# A nanobody against a bacterial tautomerase

The nanobody covers a patch of helices and loops on a bacterial tautomerase enzyme. This surface is largely polar, with exposed backbone groups, charged side chains and a small aromatic area.

Target sequence: MPIVTLTVLQGRSIDFKNAVFNATHQALVKSGVHQNDTFHRVIELSEDDFRFHPTFPDVKTQRTKEFVLIEILLGTGRSVKVKKEILSNTIRSLSQQGFDSENIMVVFQDIPWENWSPAGGRMPHG

Starting nanobody: QVQLQESGGGLVQAGGSLRLSCAASAAVSSLYYMGWYRQAPGKERAAAAAAVNGRTIYAADSVKGRFTISRDNAKNTVYLQMNSLKPEDTAVYYCAARRESPSITLYWGQGTQVTVSS

Predicted starting complex, target first:
Amino acid sequence: MPIVTLTVLQGRSIDFKNAVFNATHQALVKSGVHQNDTFHRVIELSEDDFRFHPTFPDVKTQRTKEFVLIEILLGTGRSVKVKKEILSNTIRSLSQQGFDSENIMVVFQDIPWENWSPAGGRMPHG
Amino acid sequence: QVQLQESGGGLVQAGGSLRLSCAASAAVSSLYYMGWYRQAPGKERAAAAAAVNGRTIYAADSVKGRFTISRDNAKNTVYLQMNSLKPEDTAVYYCAARRESPSITLYWGQGTQVTVSS
């Protein structure tokens, strides 16, 4: 059950946010996540509260106000190969929609399955 | 708000070259993202190559090393240079662009037909 969190500067339009949510979600679905497994949120920060370096490390263009941090909280057990596939599919989709992939930072966060309670105080893996 | 018009399509033999042009109603130096897309018969429109601020950031595997985006600020035009053309490159080609903005909505041209004969 992934939780997808976007961090962006304030002022991004709904179509910007939805494009990132949808690209990430479709990449997760292709990896075996159920299509209804939709737990997505956006954090919007002012310029005073969100710093990111324009070129570090080795950015080929330049990060701009379109910078997006994508954090994907996952249950453990996905290989690096699977994470690379999720990443590449997300980035390909966004690049084709007019995003510069150098503005996109992705972090995978693995959480043991026993630490999940999706509803009702139930722990299906605990 | 940005009007785009493609030109330069036509019939070309396999192995040949063709240069597509995209005239813009705004200065091309002000366009953040510029891309060339194509739609082959029976397929969905897909990106062939794209650039941000004049630097190529994407090229489809099928066109890498053969297609190059460039721009000419004096002529207010973006180009797609297509070399070593193959019959599989036959498609309607569209240019698309946008300024840096809160939205990622692209402005589209109307398309130009490229037909590559064997």

All structures and binding effects described here come from computation, and none has been measured. Residues are numbered sequentially along each chain, without an antibody numbering scheme.

At the start, the binder's CDR1, CDR2 and framework gather around target residues Ser95 to Asn103, while CDR3 reaches from the target's Glu66 across to Arg12, Ser13 and Phe16. Each mutant is made from the working design, the best so far, and compared with it.

## The CDR3 loop and the CDR1 tyrosines

What happens with P102M and T105I in CDR3? Predicted binding is much weaker. The binder's Pro102 hydrogen-bonds through its backbone to target Ser13, while binder Thr105 only grazes target Asp15. The mutant has no reliable pose, so its contacts are unknown. Methionine may crowd the loop, or isoleucine may suit an acidic neighbour poorly, but the effects cannot be separated.

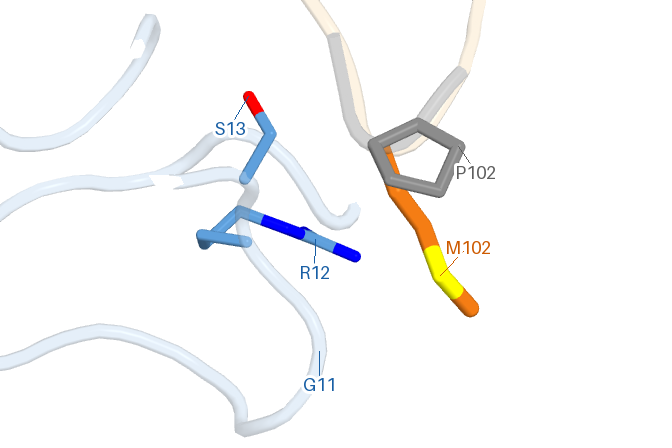
P102M is shown by target Gly11, Arg12 and Ser13, with the old side chain gray, the new one orange and the target's residues blue. Only one of the repeated predictions is pictured each time, with dashes for its possible hydrogen bonds; only those that persist from model to model count as bonds in the text.

How does E100D, which shortens an acidic CDR3 side chain, fare? It comes out far behind in the prediction. The binder's Glu100 hydrogen-bonds to target Thr64 and rests against both Thr64 and the like-charged Glu66. With aspartate, no convincing complex emerges. Holding the charge closer to the backbone might disturb the loop or worsen the repulsion, though the contacts do not settle the cause.

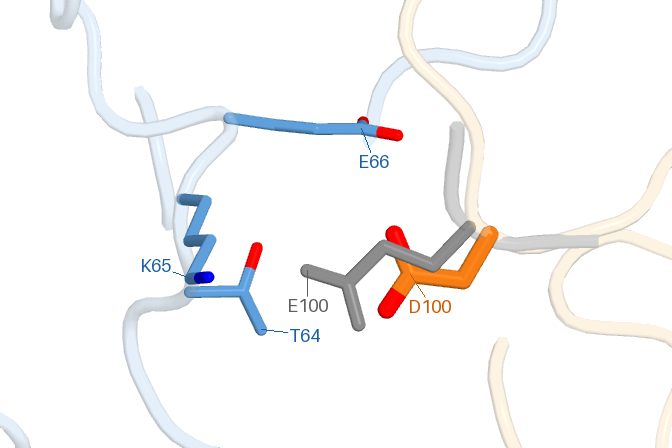
E100D is shown beside target Thr64, Lys65 and Glu66.

What about Y33F in CDR1 with R98N in CDR3? This mutant is a far poorer predicted binder. The binder's Tyr33 hydrogen-bonds to the backbone of target Ser95 and lies against Gly98. Binder Arg98 forms a salt bridge with target Glu66 and a hydrogen bond to the Gly98 backbone. Phenylalanine lacks the hydroxyl, and asparagine lacks the charge and reach, so either could explain the uncertain pose.

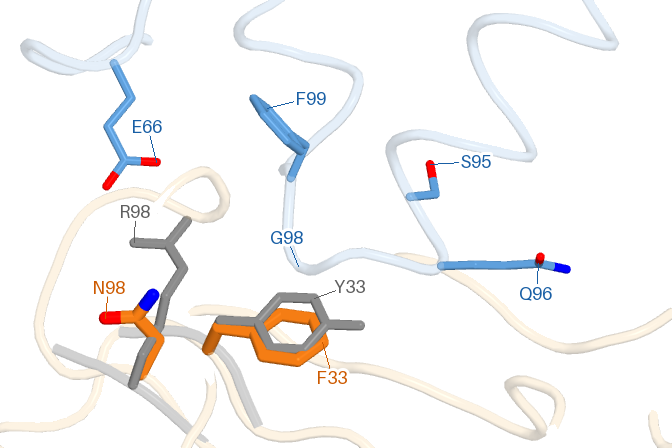
Y33F and R98N are overlaid on the earlier pose, near target Glu66, Ser95 and Gly98.

What follows from Y32V in CDR1 with P102S in CDR3? Predicted affinity is higher, and both substitutions enter the working design. The binder's Ser102 keeps proline's backbone hydrogen bonds to target Ser13 and also settles against Arg12. Binder Val32 gives up tyrosine's hydrogen bond to target Asn103 and merely brushes Glu66. Elsewhere, binder Ile57 loses contact with target Asp100, and binder Glu100 with target Thr64, so those contacts appear dispensable. A small, more flexible serine may help the loop seat itself, but neither substitution can take the credit alone.

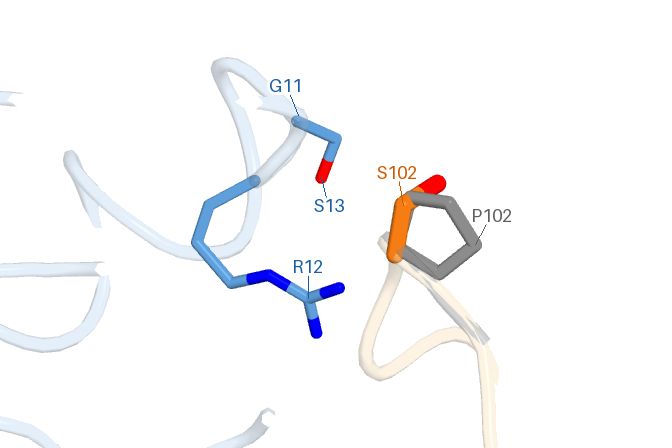
P102S is shown against target Gly11, Arg12 and Ser13.

What does S102Y do at the same CDR3 position? It is predicted to diminish binding sharply. The binder's Ser102 lies against target Arg12 with its backbone bonded to Ser13, whereas the tyrosine mutant cannot be placed with confidence. Such a close backbone approach probably leaves little room for a large side chain, which would also fit the earlier methionine result.

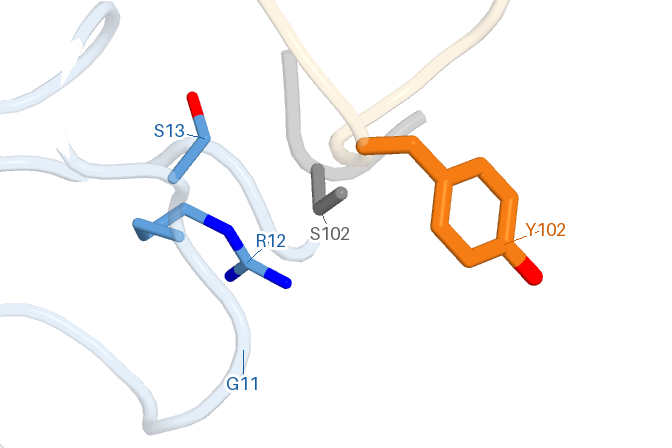
S102Y is shown next to target Gly11, Arg12 and Ser13.

Where does Y33R in CDR1, paired with L106A in CDR3, leave the design? Predicted affinity is much lower. The binder's Tyr33 lays its ring on target Gly98 and bonds to the Ser95 backbone, while binder Leu106 only skims target Gln97 and Gly98. No dependable pose results. Flexible, charged arginine may be a poor stand-in for the ring, although trimming the leucine could also unsettle CDR3.

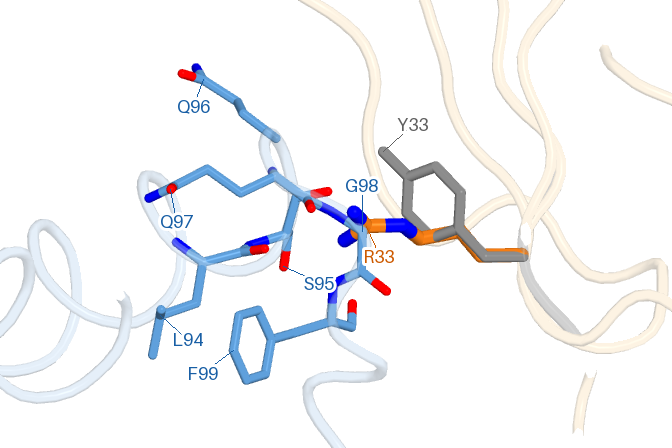
Y33R is overlaid on the earlier pose, beside target residues Leu94 to Phe99.

## Where CDR2 and CDR3 meet the target

How do I57Y in CDR2 and R98Y in CDR3 perform together? The mutant falls far behind in the prediction, and its position on the target is unclear. In the working design, binder Ile57 rests on target Ser95 and binder Arg98 pairs with target Glu66. Tyrosine adds bulk at the first site and cannot form the salt bridge at the second. Either may be responsible.

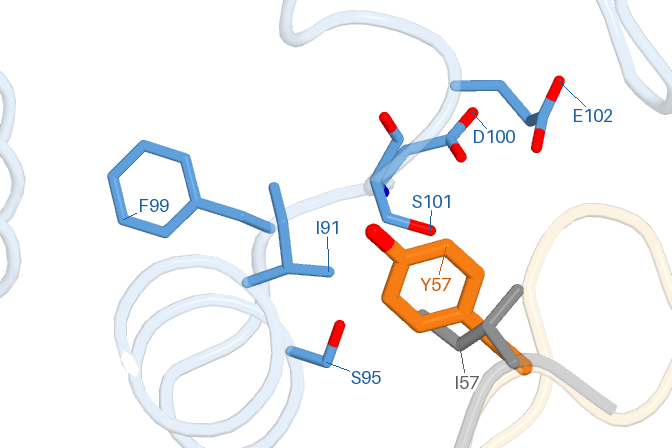
I57Y is overlaid on the earlier pose, near target Ser95, Asp100 and Ser101.

What is the effect of Y58L in CDR2 with L106A in CDR3? Binding is predicted to be far weaker. The binder's Tyr58 lies against Arg92 and Gln96 on a target helix and hydrogen-bonds to Gln96. Leucine offers neither a flat ring nor a hydroxyl, which may be why no clear pose forms. However, L106A is present in both this mutant and the Y33R mutant, so it could contribute to both losses despite the leucine's faint contact.

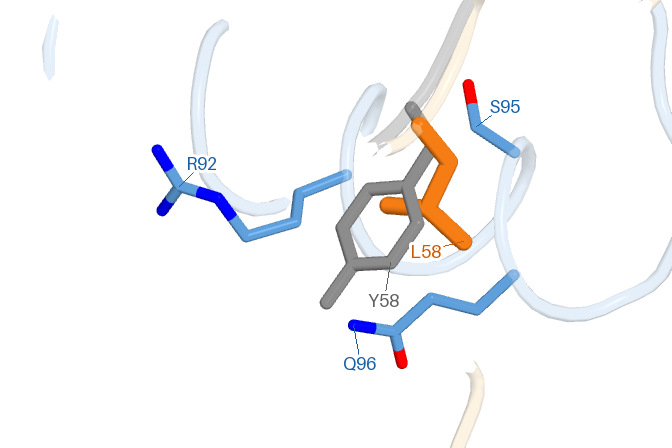
Y58L is overlaid on the earlier pose, by target Arg92, Ser95 and Gln96.

What comes of S101K and S103P in CDR3? Together they make a much poorer predicted binder, with no trustworthy pose. The backbone of binder Ser101 hydrogen-bonds to target Arg12, and binder Ser103 lightly touches target Ser13 and Asp15. Lysine brings a positive charge near that arginine, while proline restricts the backbone and removes its amide hydrogen. Either could disrupt the loop's fit.

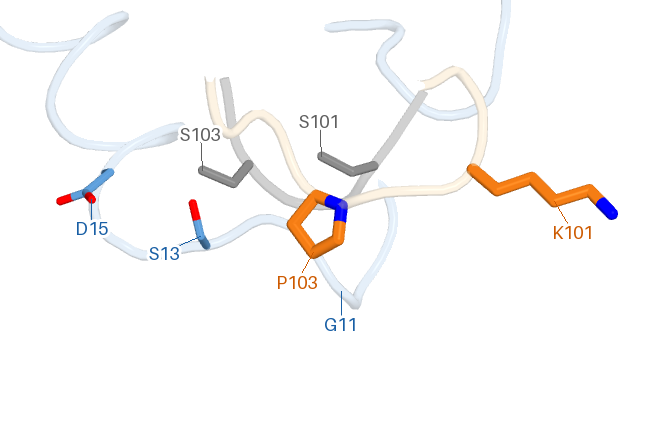
S101K and S103P are shown near target Gly11, Ser13 and Asp15.

How does the design respond to R98G and I104L, also in CDR3? Predicted affinity drops steeply, and the modelled complex becomes unreliable. Glycine removes the binder side chain that pairs with target Glu66. The binder's Ile104 nestles against target Phe16 and Phe99, and leucine is similarly hydrophobic but branches differently. Losing arginine is the more drastic change, yet this pair cannot show whether leucine is tolerated.

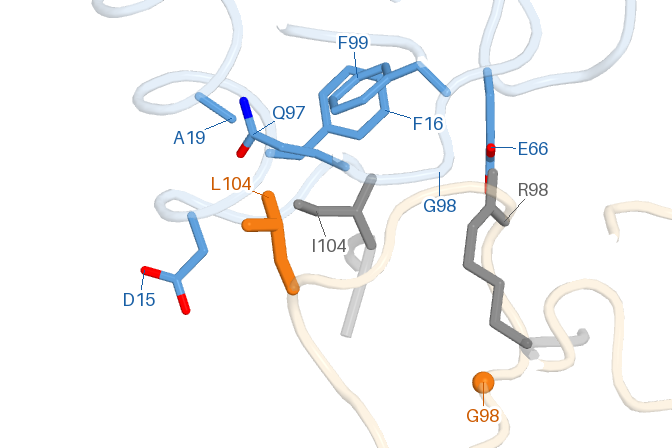
R98G and I104L are shown with target Phe16, Glu66, Gly98 and Phe99.

What about Y58M in CDR2 alongside S101Y in CDR3? These substitutions are predicted to diminish binding greatly. Methionine cannot reproduce the hydroxyl bond from binder Tyr58 to target Gln96. Tyrosine at binder position 101 adds bulk where the backbone meets target Arg12. Both are plausible causes, and the pose is too uncertain to tell them apart.

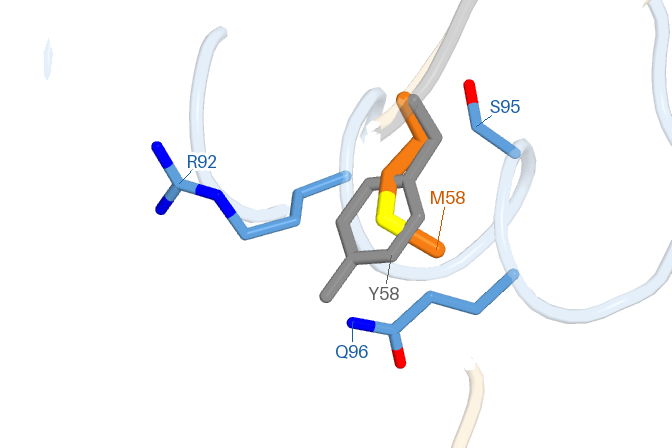
Y58M is overlaid on the earlier pose, beside target Arg92, Ser95 and Gln96.

What happens when R55Y in CDR2 joins R98M in CDR3? Predicted binding is much weaker, with no settled pose. The binder's Arg55 rests against target Lys60 and Thr61, and binder Arg98 bonds to target Glu66 and the Gly98 backbone. Methionine is long but uncharged. Asparagine, tyrosine, glycine and methionine at position 98 all accompany large losses, which suggests that arginine matters, although each comes with another substitution.

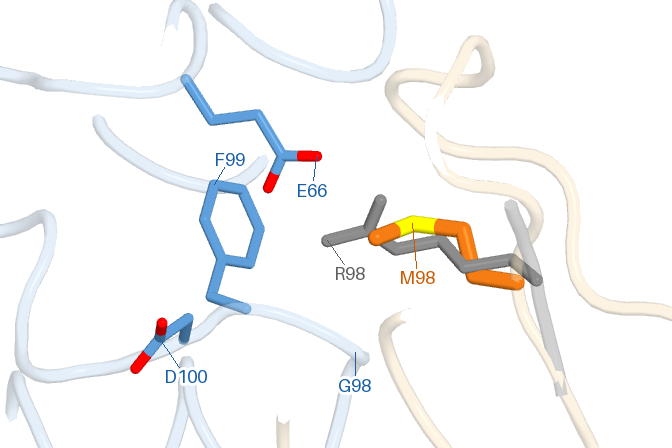
R98M is overlaid on the earlier pose, near target Glu66, Gly98, Phe99 and Asp100.

## CDR2 and the helical face

How do R55G and I57L in CDR2 compare with the working design? They come out far behind in the prediction and yield no credible pose. Glycine removes the binder side chain lying on target Lys60 and Thr61 and may loosen the loop. Leucine changes the shape presented to target Ser95. Their separate contributions are unknown.

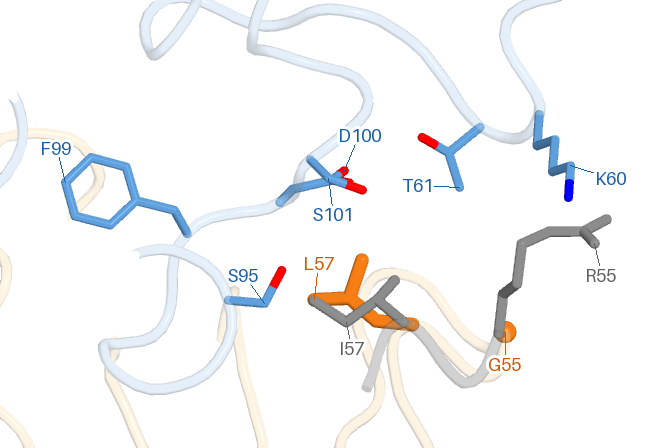
R55G and I57L are shown with target Lys60, Thr61, Ser95 and Asp100.

What do V32S in CDR1 and I57E in CDR2 do together? Predicted affinity is far lower. The binder's Val32 scarcely reaches target Glu66, and binder Ile57 sits against target Ser95. Both hydrophobic side chains become polar, and the mutant lacks a well-defined pose. These modest contacts do not explain so large a loss.

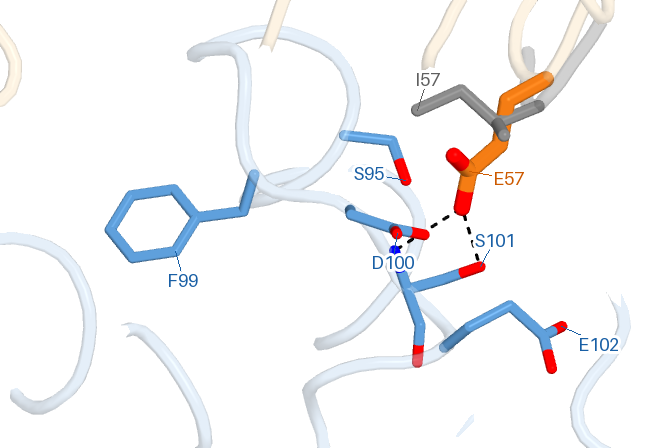
I57E is shown near target Ser95, Asp100 and Ser101.

And I57E on its own? It is predicted to boost binding, and it joins the working design. Where isoleucine simply rested on target Ser95, the binder's Glu57 hydrogen-bonds to that serine and to both the side chain and backbone of target Ser101. It also lies against target Asp100, so the new bonds apparently outweigh the nearby like charge. In CDR3, binder Ser103 and Thr105 gain hydrogen bonds to target Asp15.

This result points to V32S as the cause of the previous loss, at least alongside Glu57. Since valine hardly touches the target, it may instead support the binder's own loops.

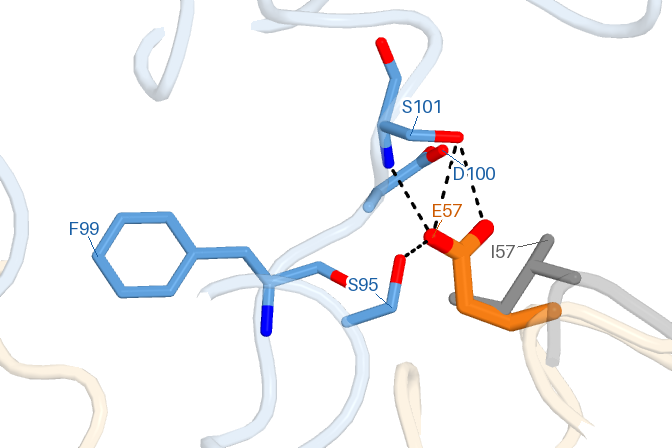
I57E is shown among target Ser95, Phe99, Asp100 and Ser101.

What does Y58R do next door in CDR2? It makes a far poorer predicted binder. The binder's Tyr58 covers target Arg92, Ser95 and Gln96 and hydrogen-bonds to Gln96, whereas the arginine mutant finds no convincing pose. Arginine can donate hydrogen bonds, but it lacks the aromatic ring and brings a positive charge near Arg92. Together with the leucine and methionine mutants, this suggests that the helix favors a flat side chain with a polar tip.

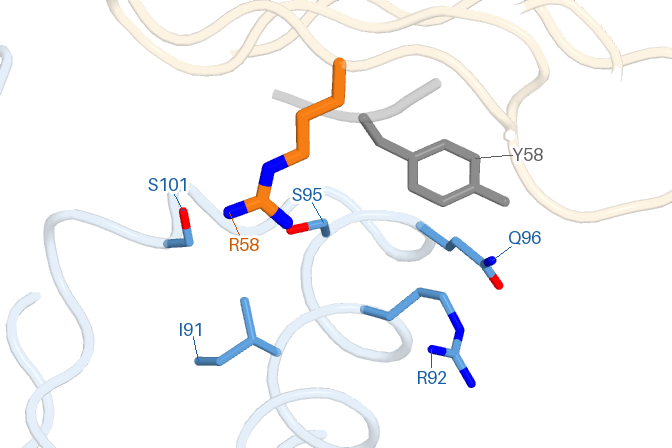
Y58R is overlaid on the earlier pose, against target Arg92, Ser95 and Gln96.

## What this target wants from a binder

The best design carries Y32V, I57E and P102S. Its modelled interface is confident, and its predicted binding is far stronger than that of the starting nanobody.

Final sequence: QVQLQESGGGLVQAGGSLRLSCAASAAVSSLVYMGWYRQAPGKERAAAAAAVNGRTEYAADSVKGRFTISRDNAKNTVYLQMNSLKPEDTAVYYCAARRESSSITLYWGQGTQVTVSS

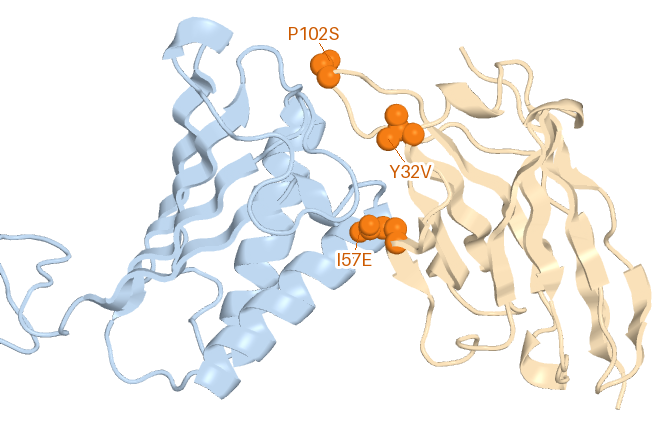
The final complex is shown with the target pale blue, the binder pale orange and the side chains that differ from the start as orange spheres.

Along the helical face, the predictions favor tyrosine at binder position 58, against target Arg92 and Gln96, and glutamate at 57, bonding to target Ser95 and Ser101. They also support keeping binder Tyr33 over target Gly98 and binder Arg98 paired with target Glu66, though both are changed only in double mutants. The binder's Tyr37 and Ala47 meet target Gln96 and its Val52 meets target Asp100, but no alternatives are tested.

In CDR3, the predictions favor a compact residue at 102, with the loop's backbone close to target Arg12 and Ser13. Small hydroxyl side chains at binder positions 103 and 105 serve target Asp15, and hydrophobic binder Ile104 covers target Phe16 and Phe99.

The clearest things to avoid in the binder are tyrosine at 102, arginine at 58, aspartate at 100 and, alongside Glu57, serine at 32. The last two show that a position with little lasting contact with the target can still matter greatly to predicted binding.